# Editing an antibody Fv against a LuxR-related regulator

The target is a LuxR C-terminal-related transcriptional regulator from the Rhizobium/Agrobacterium group.

Target sequence: MSSSYAQFLLSPPQQHEKLDVADEAIVQLLIEGATAKEIAETLSVSARTVEHRIERLKTRYGARNTVHLIAMLVTAHAEKMAEPKQG

Starting Fv, numbered sequentially along each chain: VH: QVQLQESGPGLVKPSETLSVTCTVSGGSISSRKQSWGWIRQPPGKGLEWIGSINGLRYTFYNPSLKSRVTISVDTSKNQFSLKLSSVTAADTAVYYCARMFKYRDPYTGTYAAGGFAHWGQGTLVTVSS VL: DIQMTQSPSTLSASVGDSVTITCRASQSVYDDLAWYQQKPGKAPKLLIYKASNLFSGVPSRFSGSGSGTEFTLTISSLQPDDFATYYCQQNEDFPITFGQGTKLEIK

Folding the sequences together gives this model.
């Protein structure tokens, strides 16, 4: 009994939570090639906060750096646009 | 010179949708560098940010209102609007629209948010059965 | 969310006094802090932005200070027009949040 509970507790962390609206806006602007400062100006939030949110996004997606994060996001976006609509 | 004016229904029944429109005059809503906000104040209580629309298309909402809020822009009418669904008596408040003041950071050359400097006069919306 | 807590909730003072209102943030907002004045039945007016910068047209007896998590608004030589409710507000991160307000009353 206790060993099966230990295996459950060692399960990988949850990585599929929905992005909040601020993170979604940052992702969209990153895909468009905006810098953190440009994102901050557009969204009316500090550049520090944009940078902190990008760091959390890198951790969430397992990205090694911001270029890797953008590549992962662009690939996922392109795959979503190509998917057939599910009825 | 820029002036904001709220217009709304005054009275809304519980469970219905509250709708308020802000009309901007003496300036244009069309700038991609502007931030426009909705703030409310229940009678005798403090200020609560409802949400903002930034860069003409990025909307941000207070999580306390969850998905009940929609903010939209009509650039042809120089207006932005608030819809709040499924209202209760707790949504009775004065509703303000406002424009963010931005200042230029001399070291980066970019504009940063300073605070809401231009406000409408506010409109009371009462939720009552 | 970044919570903003003001103290005191109510402050009584006389014309000519100097008063200080405090605003505390639950986490650092650096200098992204604004102060507002509001009178009954009126919209708020922006007084201070970026913690210490006086907004255009605001009398110099108003001053702001602080950074990080602790901020103050000081009103020197109080005038009758200064009896109002004061709010702080952070814009460092979403959601934008206000303090609960401090009512400054005439003694």
């Amino acid at each position: 009994m206790s060993s099966s509970y230990a295996q459950f507790l060692l399960s990988p962390p949850q990585q599929h939570e929905k992005l909040d609206v601020a993170d979604e806006a940052i992702v969209q602007l990153l895909i468009e090639g905006a810098t953190a400062k440009e994102i901050a100006e557009t969204l009316s939030v500090s550049a520090r906060t944009v940078e902190h949110r990008i760091e959390r996004l890198k951790t969430r997606y397992g990205a090694r750096n911001t270029v890797h994060l953008i590549a992962m996001l662009v690939t996922a976006h392109a795959e979503k646009m190509a998917e057939p609509k599910q009825g | 010179q820029v002036q904001l004016q709220e217009s709304g229904p005054g009275l809304v029944k519980p469970s219905e949708t509250l709708s308020v429109t802000c009309t901007v005059s003496g300036g244009s809503i069309s700038s991609r560098k502007q931030s426009w906000g909705w703030i409310r104040q229940p009678p005798g209580k403090g200020l609560e940010w409802i949400g903002s629309i930034n860069g003409l298309r990025y909307t941000f909402y207070n999580p306390s209102l969850k998905s009940r809020v929609t903010i939209s822009v009509d650039t042809s009418k120089n207006q932005f609007s608030l819809k709040l669904s499924s209202v209760t008596a707790a949504d009775t408040a004065v509703y303000y629209c406002a424009r963010m003041f931005k200042y230029r950071d001399p070291y980066t050359g970019t504009y940063a948010a300073g605070g809401f400097a231009h406000w409408g006069q506010g409109t009371l919306v009462t939720v009552s059965s | 969310d970044i919570q903003m807590t003001q103290s005191p909730s109510t402050l009584s003072a006389s014309v000519g006094d100097s008063v200080t209102i405090t605003c505390r943030a639950s986490q650092s907002v650096y200098d992204d802090l604004a102060w507002y004045q509001q009178k009954p039945g009126k919209a708020p007016k922006l007084l201070i932005y970026k913690a210490s910068n006086l907004f255009s047209g605001v009398p110099s007896r108003f001053s702001g200070s602080g950074s990080g998590t602790e901020f103050t608004l000081t009103i020197s030589s109080l005038q009758p027009d200064d009896f109002a409710t004061y709010y702080c507000q952070q814009n460092e991160d979403f959601p934008i949040t206000f303090g609960q307000g401090t009512k400054l009353e005439i003694k």

All structures and binding effects here are computed rather than measured, and may be mistaken.

## 1. VL D31Q

VL Asp31, in CDR-L1, only grazes target Arg48. The D31Q mutant's predicted affinity probably stays level with that of the starting Fv, which remains the working design. Gln31 makes no lasting contact, and the lost charge was apparently too peripheral to matter.

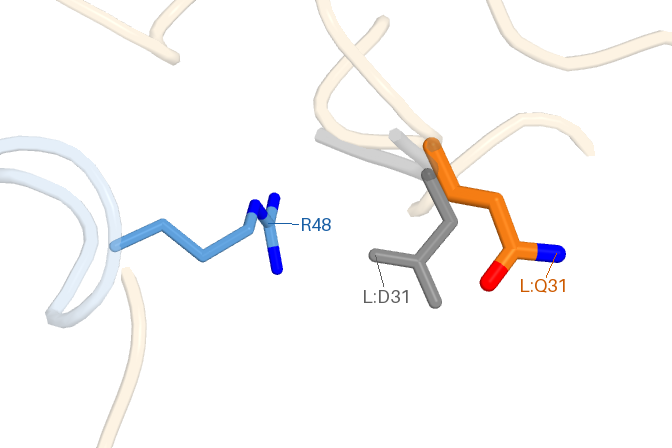
VL D31Q beside target Arg48, with the old side chain gray, the new one orange and the target blue. Only one of the repeated predictions is pictured each time, with dashes for its possible hydrogen bonds; some don't hold up in repeat predictions, and the text doesn't count them.

## 2. VH R32G

VH Arg32, in CDR-H1, has no stable contact with the target. Given R32G, binding is expected to be unaltered. Gly32 is equally uninvolved, which suggests that the long cationic side chain adds little. The edit is not kept.

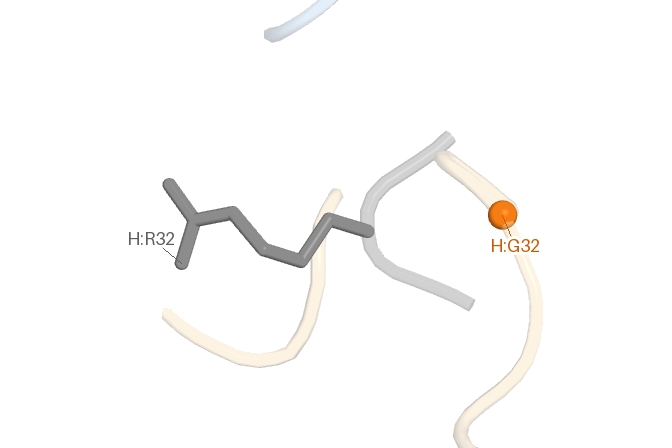
VH R32G, with the old binder laid onto the new pose and no target residue near enough to draw.

## 3. VH Y58F

VH Tyr58, in CDR-H2, rests against target Ala25, Leu29, Thr42 and Leu43. Y58F is predicted to make the Fv a tighter binder, and it enters the working design.

Phe58 touches the same residues, having shed only the hydroxyl. The patch is largely nonpolar, so phenylalanine probably preserves the packing while avoiding the cost of drawing a polar group out of water.

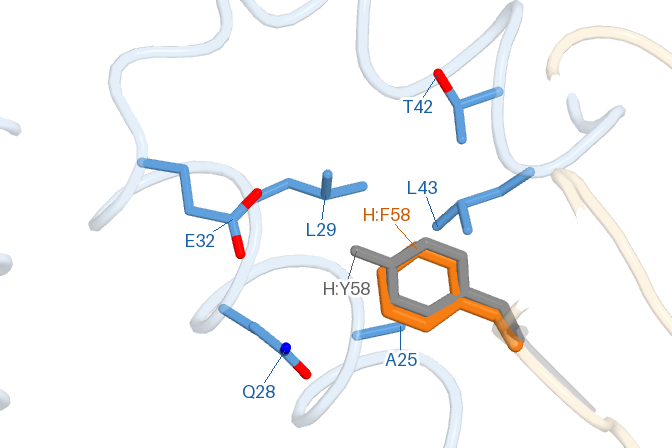
VH Y58F among target Ala25, Gln28, Leu29, Glu32, Thr42 and Leu43.

## 4. VH K33S and F58G, VL Y30F

VH Lys33, in CDR-H1, forms a salt bridge with target Glu41, VH Phe58 covers the nonpolar patch, and VL Tyr30, in CDR-L1, lies against target Arg48. When binding is modelled with K33S, F58G and Y30F, the result is a large loss, and the mutant is set aside.

No reliable bound structure emerges. Removing the Phe58 ring and the Lys33 charge seems more disruptive than trimming the Tyr30 hydroxyl, but the effects cannot be separated.

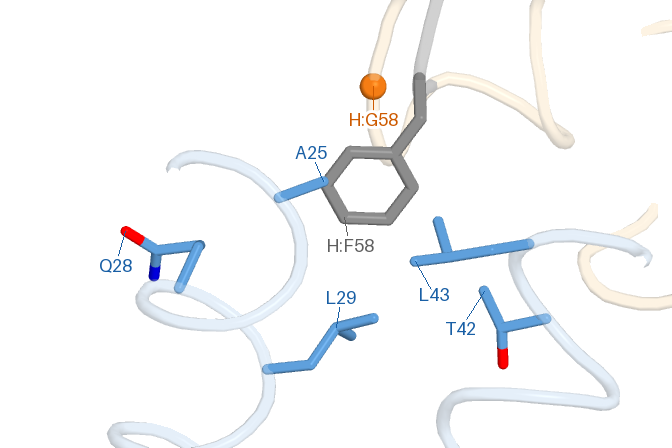
VH F58G with target Ala25, Gln28, Leu29, Thr42 and Leu43.

## 5. VH T110A, VL D32S and D93N

VH Thr110, in CDR-H3, brushes target Glu41, and VL Asp32, in CDR-L1, brushes target Ser46 and Arg48. VL Asp93, in CDR-L3, meets target Thr49 and forms a salt bridge with Arg53. Predicted binding with T110A, D32S and D93N worsens sharply, and none is kept.

The mutant cannot be placed on the target with confidence. Neutralizing both aspartates beside an arginine-bearing helix is a plausible cause, though no edit is isolated.

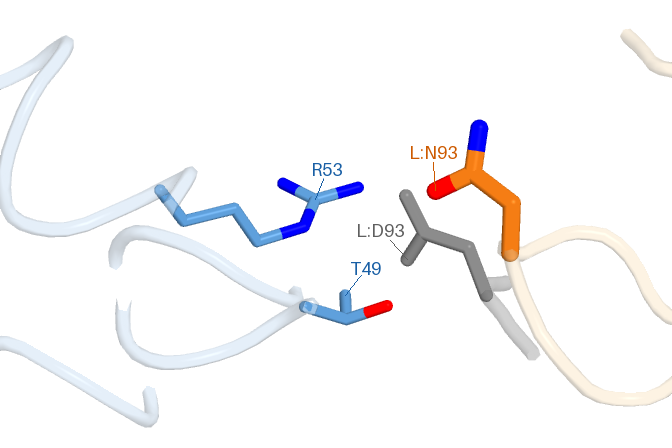
VL D93N with target Thr49 and Arg53, the mutant laid onto the earlier design's pose.

## 6. VH A112E

VH Ala112, in CDR-H3, makes no persistent target contact. A112E, applied to the working design, yields a binder predicted to be equivalent, and is not adopted here. Glu112 finds no partner either. VH Lys102 gains packing against target Ser44, apparently without much effect.

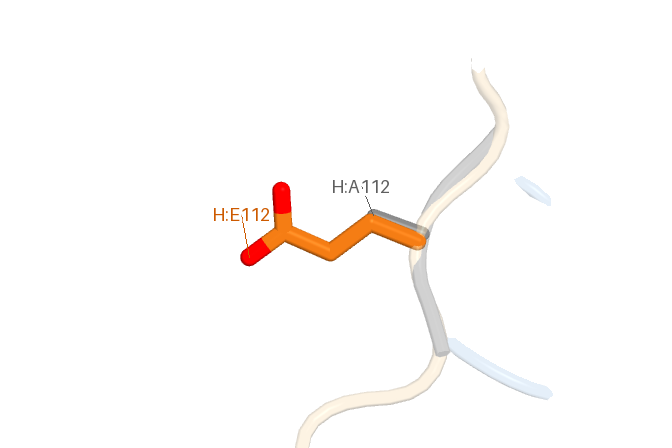
VH A112E, with no target residue close enough to show.

## 7. VH N54A, VL E92Y

VH Asn54, in CDR-H2, touches target Leu43 and hydrogen-bonds to its backbone. VL Glu92, in CDR-L3, hydrogen-bonds to target Ser46 and Thr49 and pairs with Arg48. With N54A and E92Y, modelled affinity probably rises above that of the working design, and both edits are carried forward.

Ala54 gives up the hydrogen bond but still touches Leu43. Tyr92 keeps a backbone hydrogen bond to Thr49, lies across Ser46, Arg48 and Thr49, and hydrogen-bonds to target His52. New hydrogen bonds also join VH Arg57 to target Gln28 and VL Asp32 to target Ser46. The old polar side chains may have scarcely repaid the cost of leaving water, but either edit could account for the gain.

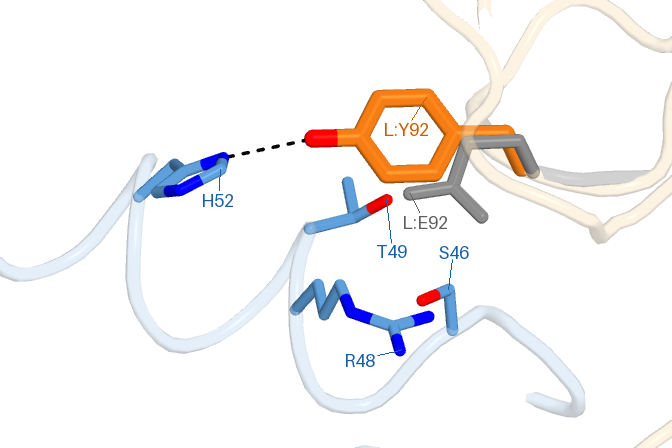
VL E92Y with target Ser46, Arg48, Thr49 and His52.

## 8. VH F60S, VL Y30W and F94N

VH Phe60, in CDR-H2, sits on target Val21, Ala22, Ala25 and Leu43. VL Tyr30 contacts target Arg48 and His52, and VL Phe94, in CDR-L3, contacts target Val45. Given F60S, Y30W and F94N, binding is expected to be greatly diminished, so the working design stands.

The bound arrangement is uncertain. Small polar residues probably cover the nonpolar surface poorly, and the bulkier tryptophan may add to the damage.

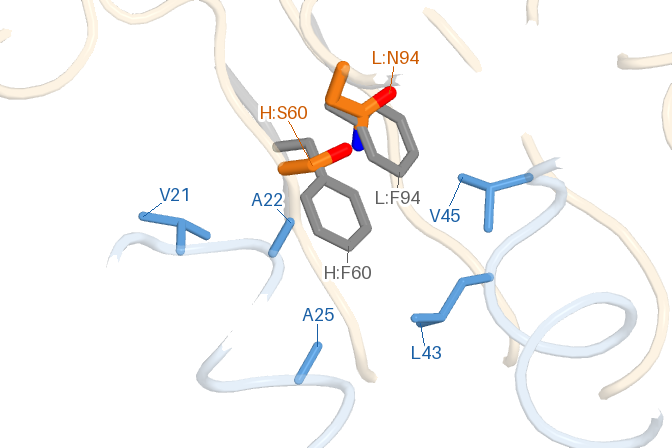
VH F60S and VL F94N with target Val21, Ala22, Ala25, Leu43 and Val45.

## 9. VH S35Q, F58Y and T108Q

In VH, Ser35 of CDR-H1 skims target Ser44, Phe58 covers target Ala25, Leu29 and Leu43, and Thr108 of CDR-H3 leans on target Lys37. By prediction, S35Q, F58Y and T108Q likely make a looser binder, and they are dropped.

Gln35 only skims Leu43 and Ser44, Tyr58 occupies its earlier patch, and Gln108 hydrogen-bonds with Lys37 and the backbone of target Ala47. Meanwhile, the hydrogen bonds from VH Arg57 to target Gln28 and VL Asp32 to target Ser46 disappear. The restored hydroxyl probably contributes to the loss, as mutant 3 suggests.

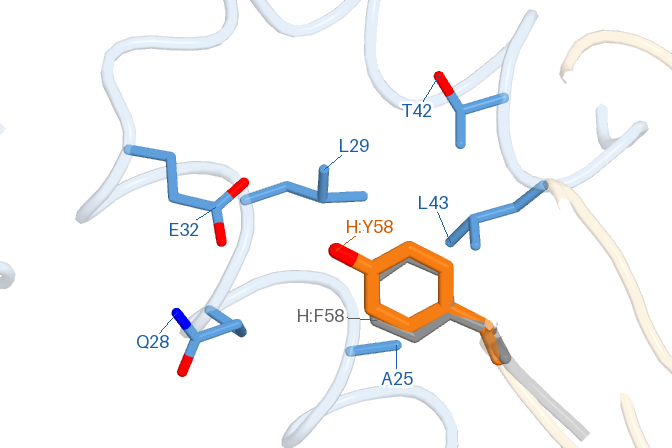
VH F58Y among target Ala25, Gln28, Leu29, Glu32, Thr42 and Leu43.

## 10. VH F60G

F60G removes the VH ring that covers target Val21, Ala22, Ala25 and Leu43. Binding is computed for this single mutant, and the result is a large loss. Phe60 stays.

No trustworthy complex is obtained, but here the responsible edit is clear. The ring probably serves as a hydrophobic anchor, although glycine could also loosen the local backbone.

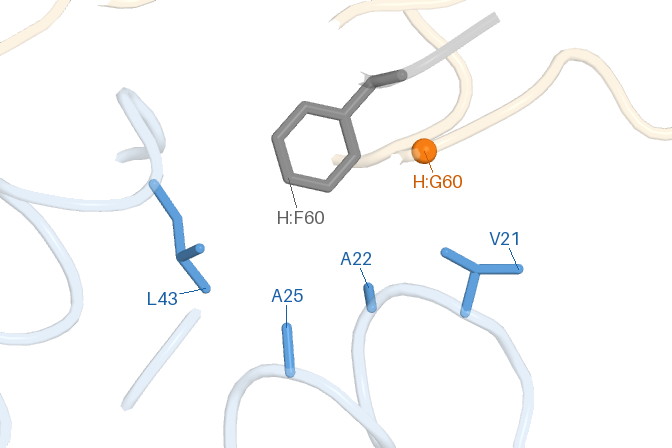
VH F60G with target Val21, Ala22, Ala25 and Leu43.

## 11. VH S35A, F58Y and F60K

VH Ser35 lightly touches target Ser44, while VH Phe58 and Phe60 share the surface around target Ala25 and Leu43. Modelled binding with S35A, F58Y and F60K worsens greatly, and the edits are discarded.

The new contacts cannot be assigned reliably. Lysine would bring a charge to a nonpolar site, which fits the losses seen with serine and glycine there, though the other edits may contribute.

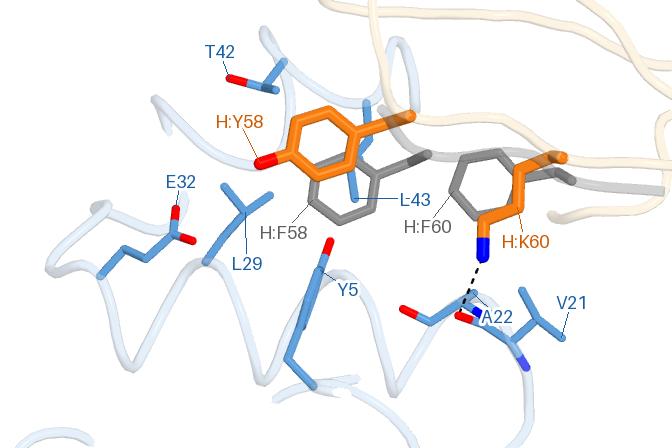
VH F58Y and F60K with target Tyr5, Val21, Ala22, Leu29, Glu32, Thr42 and Leu43.

## 12. VL Y30Q and Y92S

VL Tyr30 and Tyr92 both engage target Arg48 and His52, and Tyr92 also meets target Ser46 and Thr49. Applied together, Y30Q and Y92S yield a binder predicted to match the working design, which keeps its tyrosines.

Gln30 still lies against Arg48, and Ser92 hydrogen-bonds to Thr49 through both backbone and side chain. Neither ring appears essential, so the gain in mutant 7 may owe more to removing VL Glu92 or VH Asn54 than to adding tyrosine.

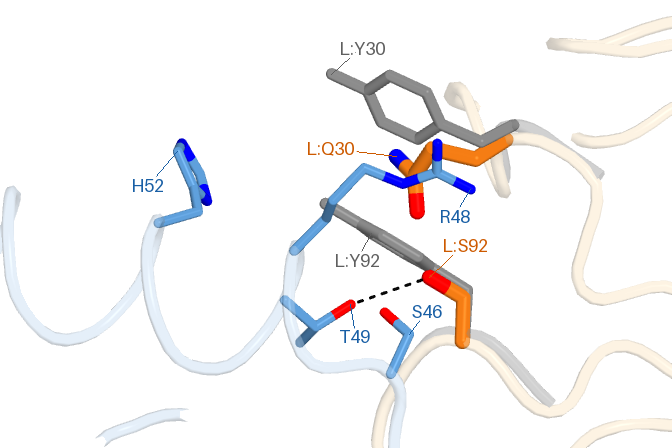
VL Y92S and Y30Q with target Ser46, Arg48, Thr49 and His52.

## 13. VH Y111T

VH Tyr111, in CDR-H3, rests on target Glu41. The Y111T mutant's predicted affinity probably stays level with the working design's, and the edit is not kept. Thr111 preserves the contact, suggesting that a ring is unnecessary. The hydrogen bond from VH Arg57 to target Gln28 goes without evident cost.

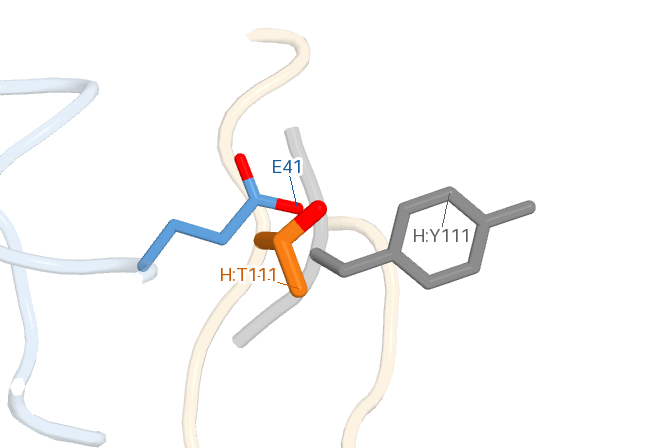
VH Y111T beside target Glu41.

## 14. VH A112E, VL N53S and P95S

VH Ala112, VL Asn53 in CDR-L2 and VL Pro95 in CDR-L3 all lack sustained target contacts. Given A112E, N53S and P95S, binding is expected to improve, and all three join the working design.

Glu112 now packs against target Ser46, while neither serine engages the target. VL Phe94 gains target Ala22 and Ile26, VL Tyr92 shifts its packing from target Ser46 to His52, and VL Asp93 leaves target Thr49. Replacing the proline may let neighbouring Phe94 settle more fully. However, no edit is isolated, and A112E was neutral alone in an earlier background.

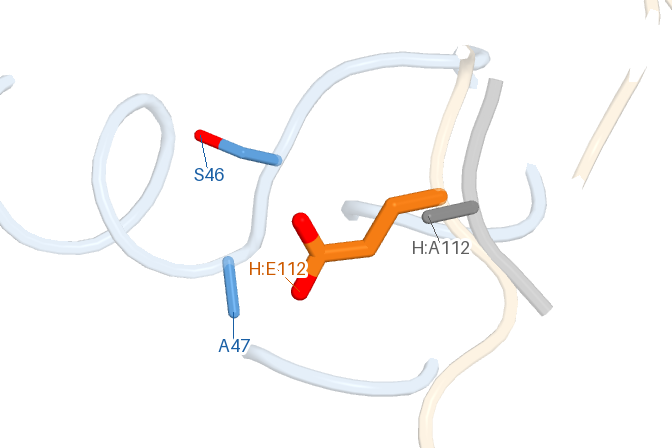
VH A112E with target Ser46 and Ala47.

## 15. VH R32G

VH Arg32 now just reaches target Thr42. R32G is predicted to make the binder neither tighter nor looser, and is left out. Gly32 loses that marginal contact, which again suggests a dispensable side chain.

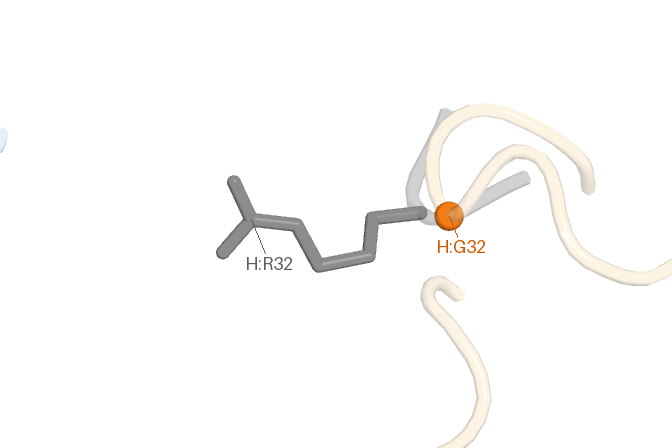
VH R32G, with no target residue within drawing range.

## 16. VH T108K and Y111T

VH Thr108 grazes target Lys37, and VH Tyr111 rests on target Glu41. When binding is modelled with T108K and Y111T, the result is parity, and the working design is unchanged.

Thr111 retains the Glu41 contact. Lys108 makes a backbone hydrogen bond to Lys37 but brings its positive charge near target Arg48. These effects may cancel, or both may be small.

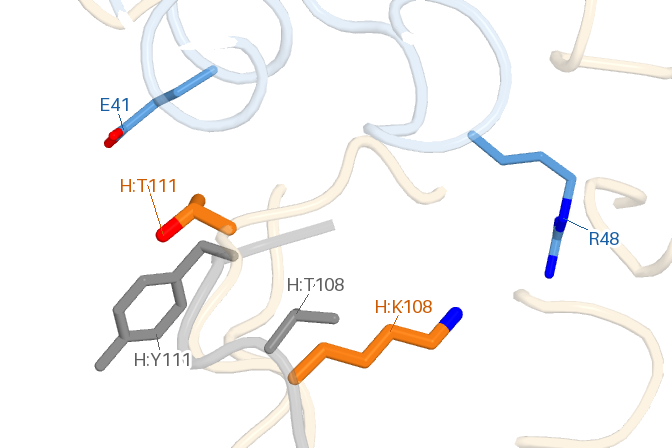
VH T108K and Y111T with target Glu41 and Arg48.

## 17. VH R32G, L56G and Y111T

In VH, Arg32 brushes target Thr42, Leu56 of CDR-H2 has no regular partner, and Tyr111 touches target Glu41. Predicted binding with R32G, L56G and Y111T holds, and the edits are not adopted.

Gly32 and Thr111 keep similar contacts, and Gly56 remains unengaged. VH Gly55 gains a hydrogen bond from backbone to backbone with Thr42, with no evident net benefit. The replaced side chains seem to contribute little.

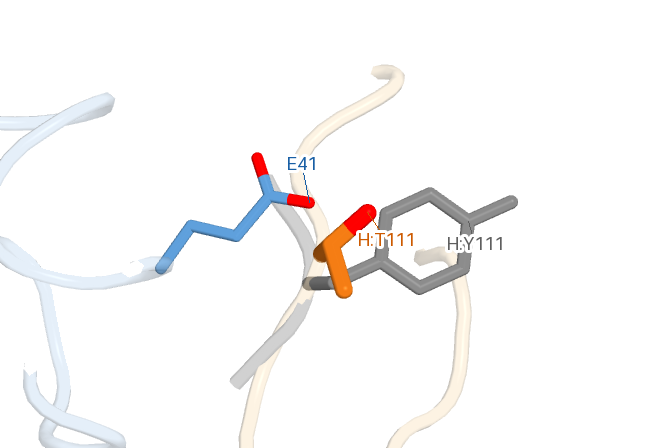
VH Y111T next to target Glu41.

## The resulting design

The best design is mutant 14, which carries VH N54A, Y58F and A112E with VL N53S, E92Y and P95S. It is predicted to bind far better than the starting Fv, through a confidently modelled interface.

Final sequence: VH: QVQLQESGPGLVKPSETLSVTCTVSGGSISSRKQSWGWIRQPPGKGLEWIGSIAGLRFTFYNPSLKSRVTISVDTSKNQFSLKLSSVTAADTAVYYCARMFKYRDPYTGTYEAGGFAHWGQGTLVTVSS VL: DIQMTQSPSTLSASVGDSVTITCRASQSVYDDLAWYQQKPGKAPKLLIYKASSLFSGVPSRFSGSGSGTEFTLTISSLQPDDFATYYCQQNYDFSITFGQGTKLEIK

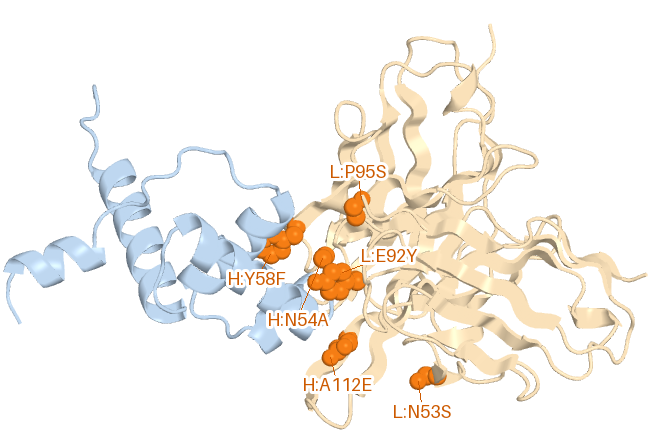
The whole final complex, with the target pale blue, the binder pale orange and the side chains that differ from the start as orange spheres.

## What this target wants from a binder

The predictions chiefly favor nonpolar rings over the surface formed by target Val21, Ala22, Ala25, Ile26, Leu29, Leu43 and Val45. VH Phe60 is the clearest anchor, and VH position 58 does better with phenylalanine than with tyrosine. VL Phe94 and the small VH Ala54 extend this cover, although neither is tested alone.

Around that core, the favored design pairs opposite charges: VH Lys33 with target Glu41, VH Arg57 with target Glu32, and VL Asp93 with target Arg53. Hydrogen bonds link VH Lys102 to target Glu41 and Ser44, and VL Asp32 to target Ser46. The individual worth of these contacts is unresolved. VL position 92 bonds to target Thr49 through its backbone and appears well served by a neutral, hydroxyl-bearing side chain. VH positions 32 and 111 and VL position 31 tolerate the changes tried.

The predictions argue against small or charged residues at VH position 60 and against a hydroxyl on the VH Phe58 ring. Less directly, through combined edits, they also discourage removing the rings of VH Phe58 and VL Phe94, or the charges of VH Lys33, VL Asp32 and VL Asp93.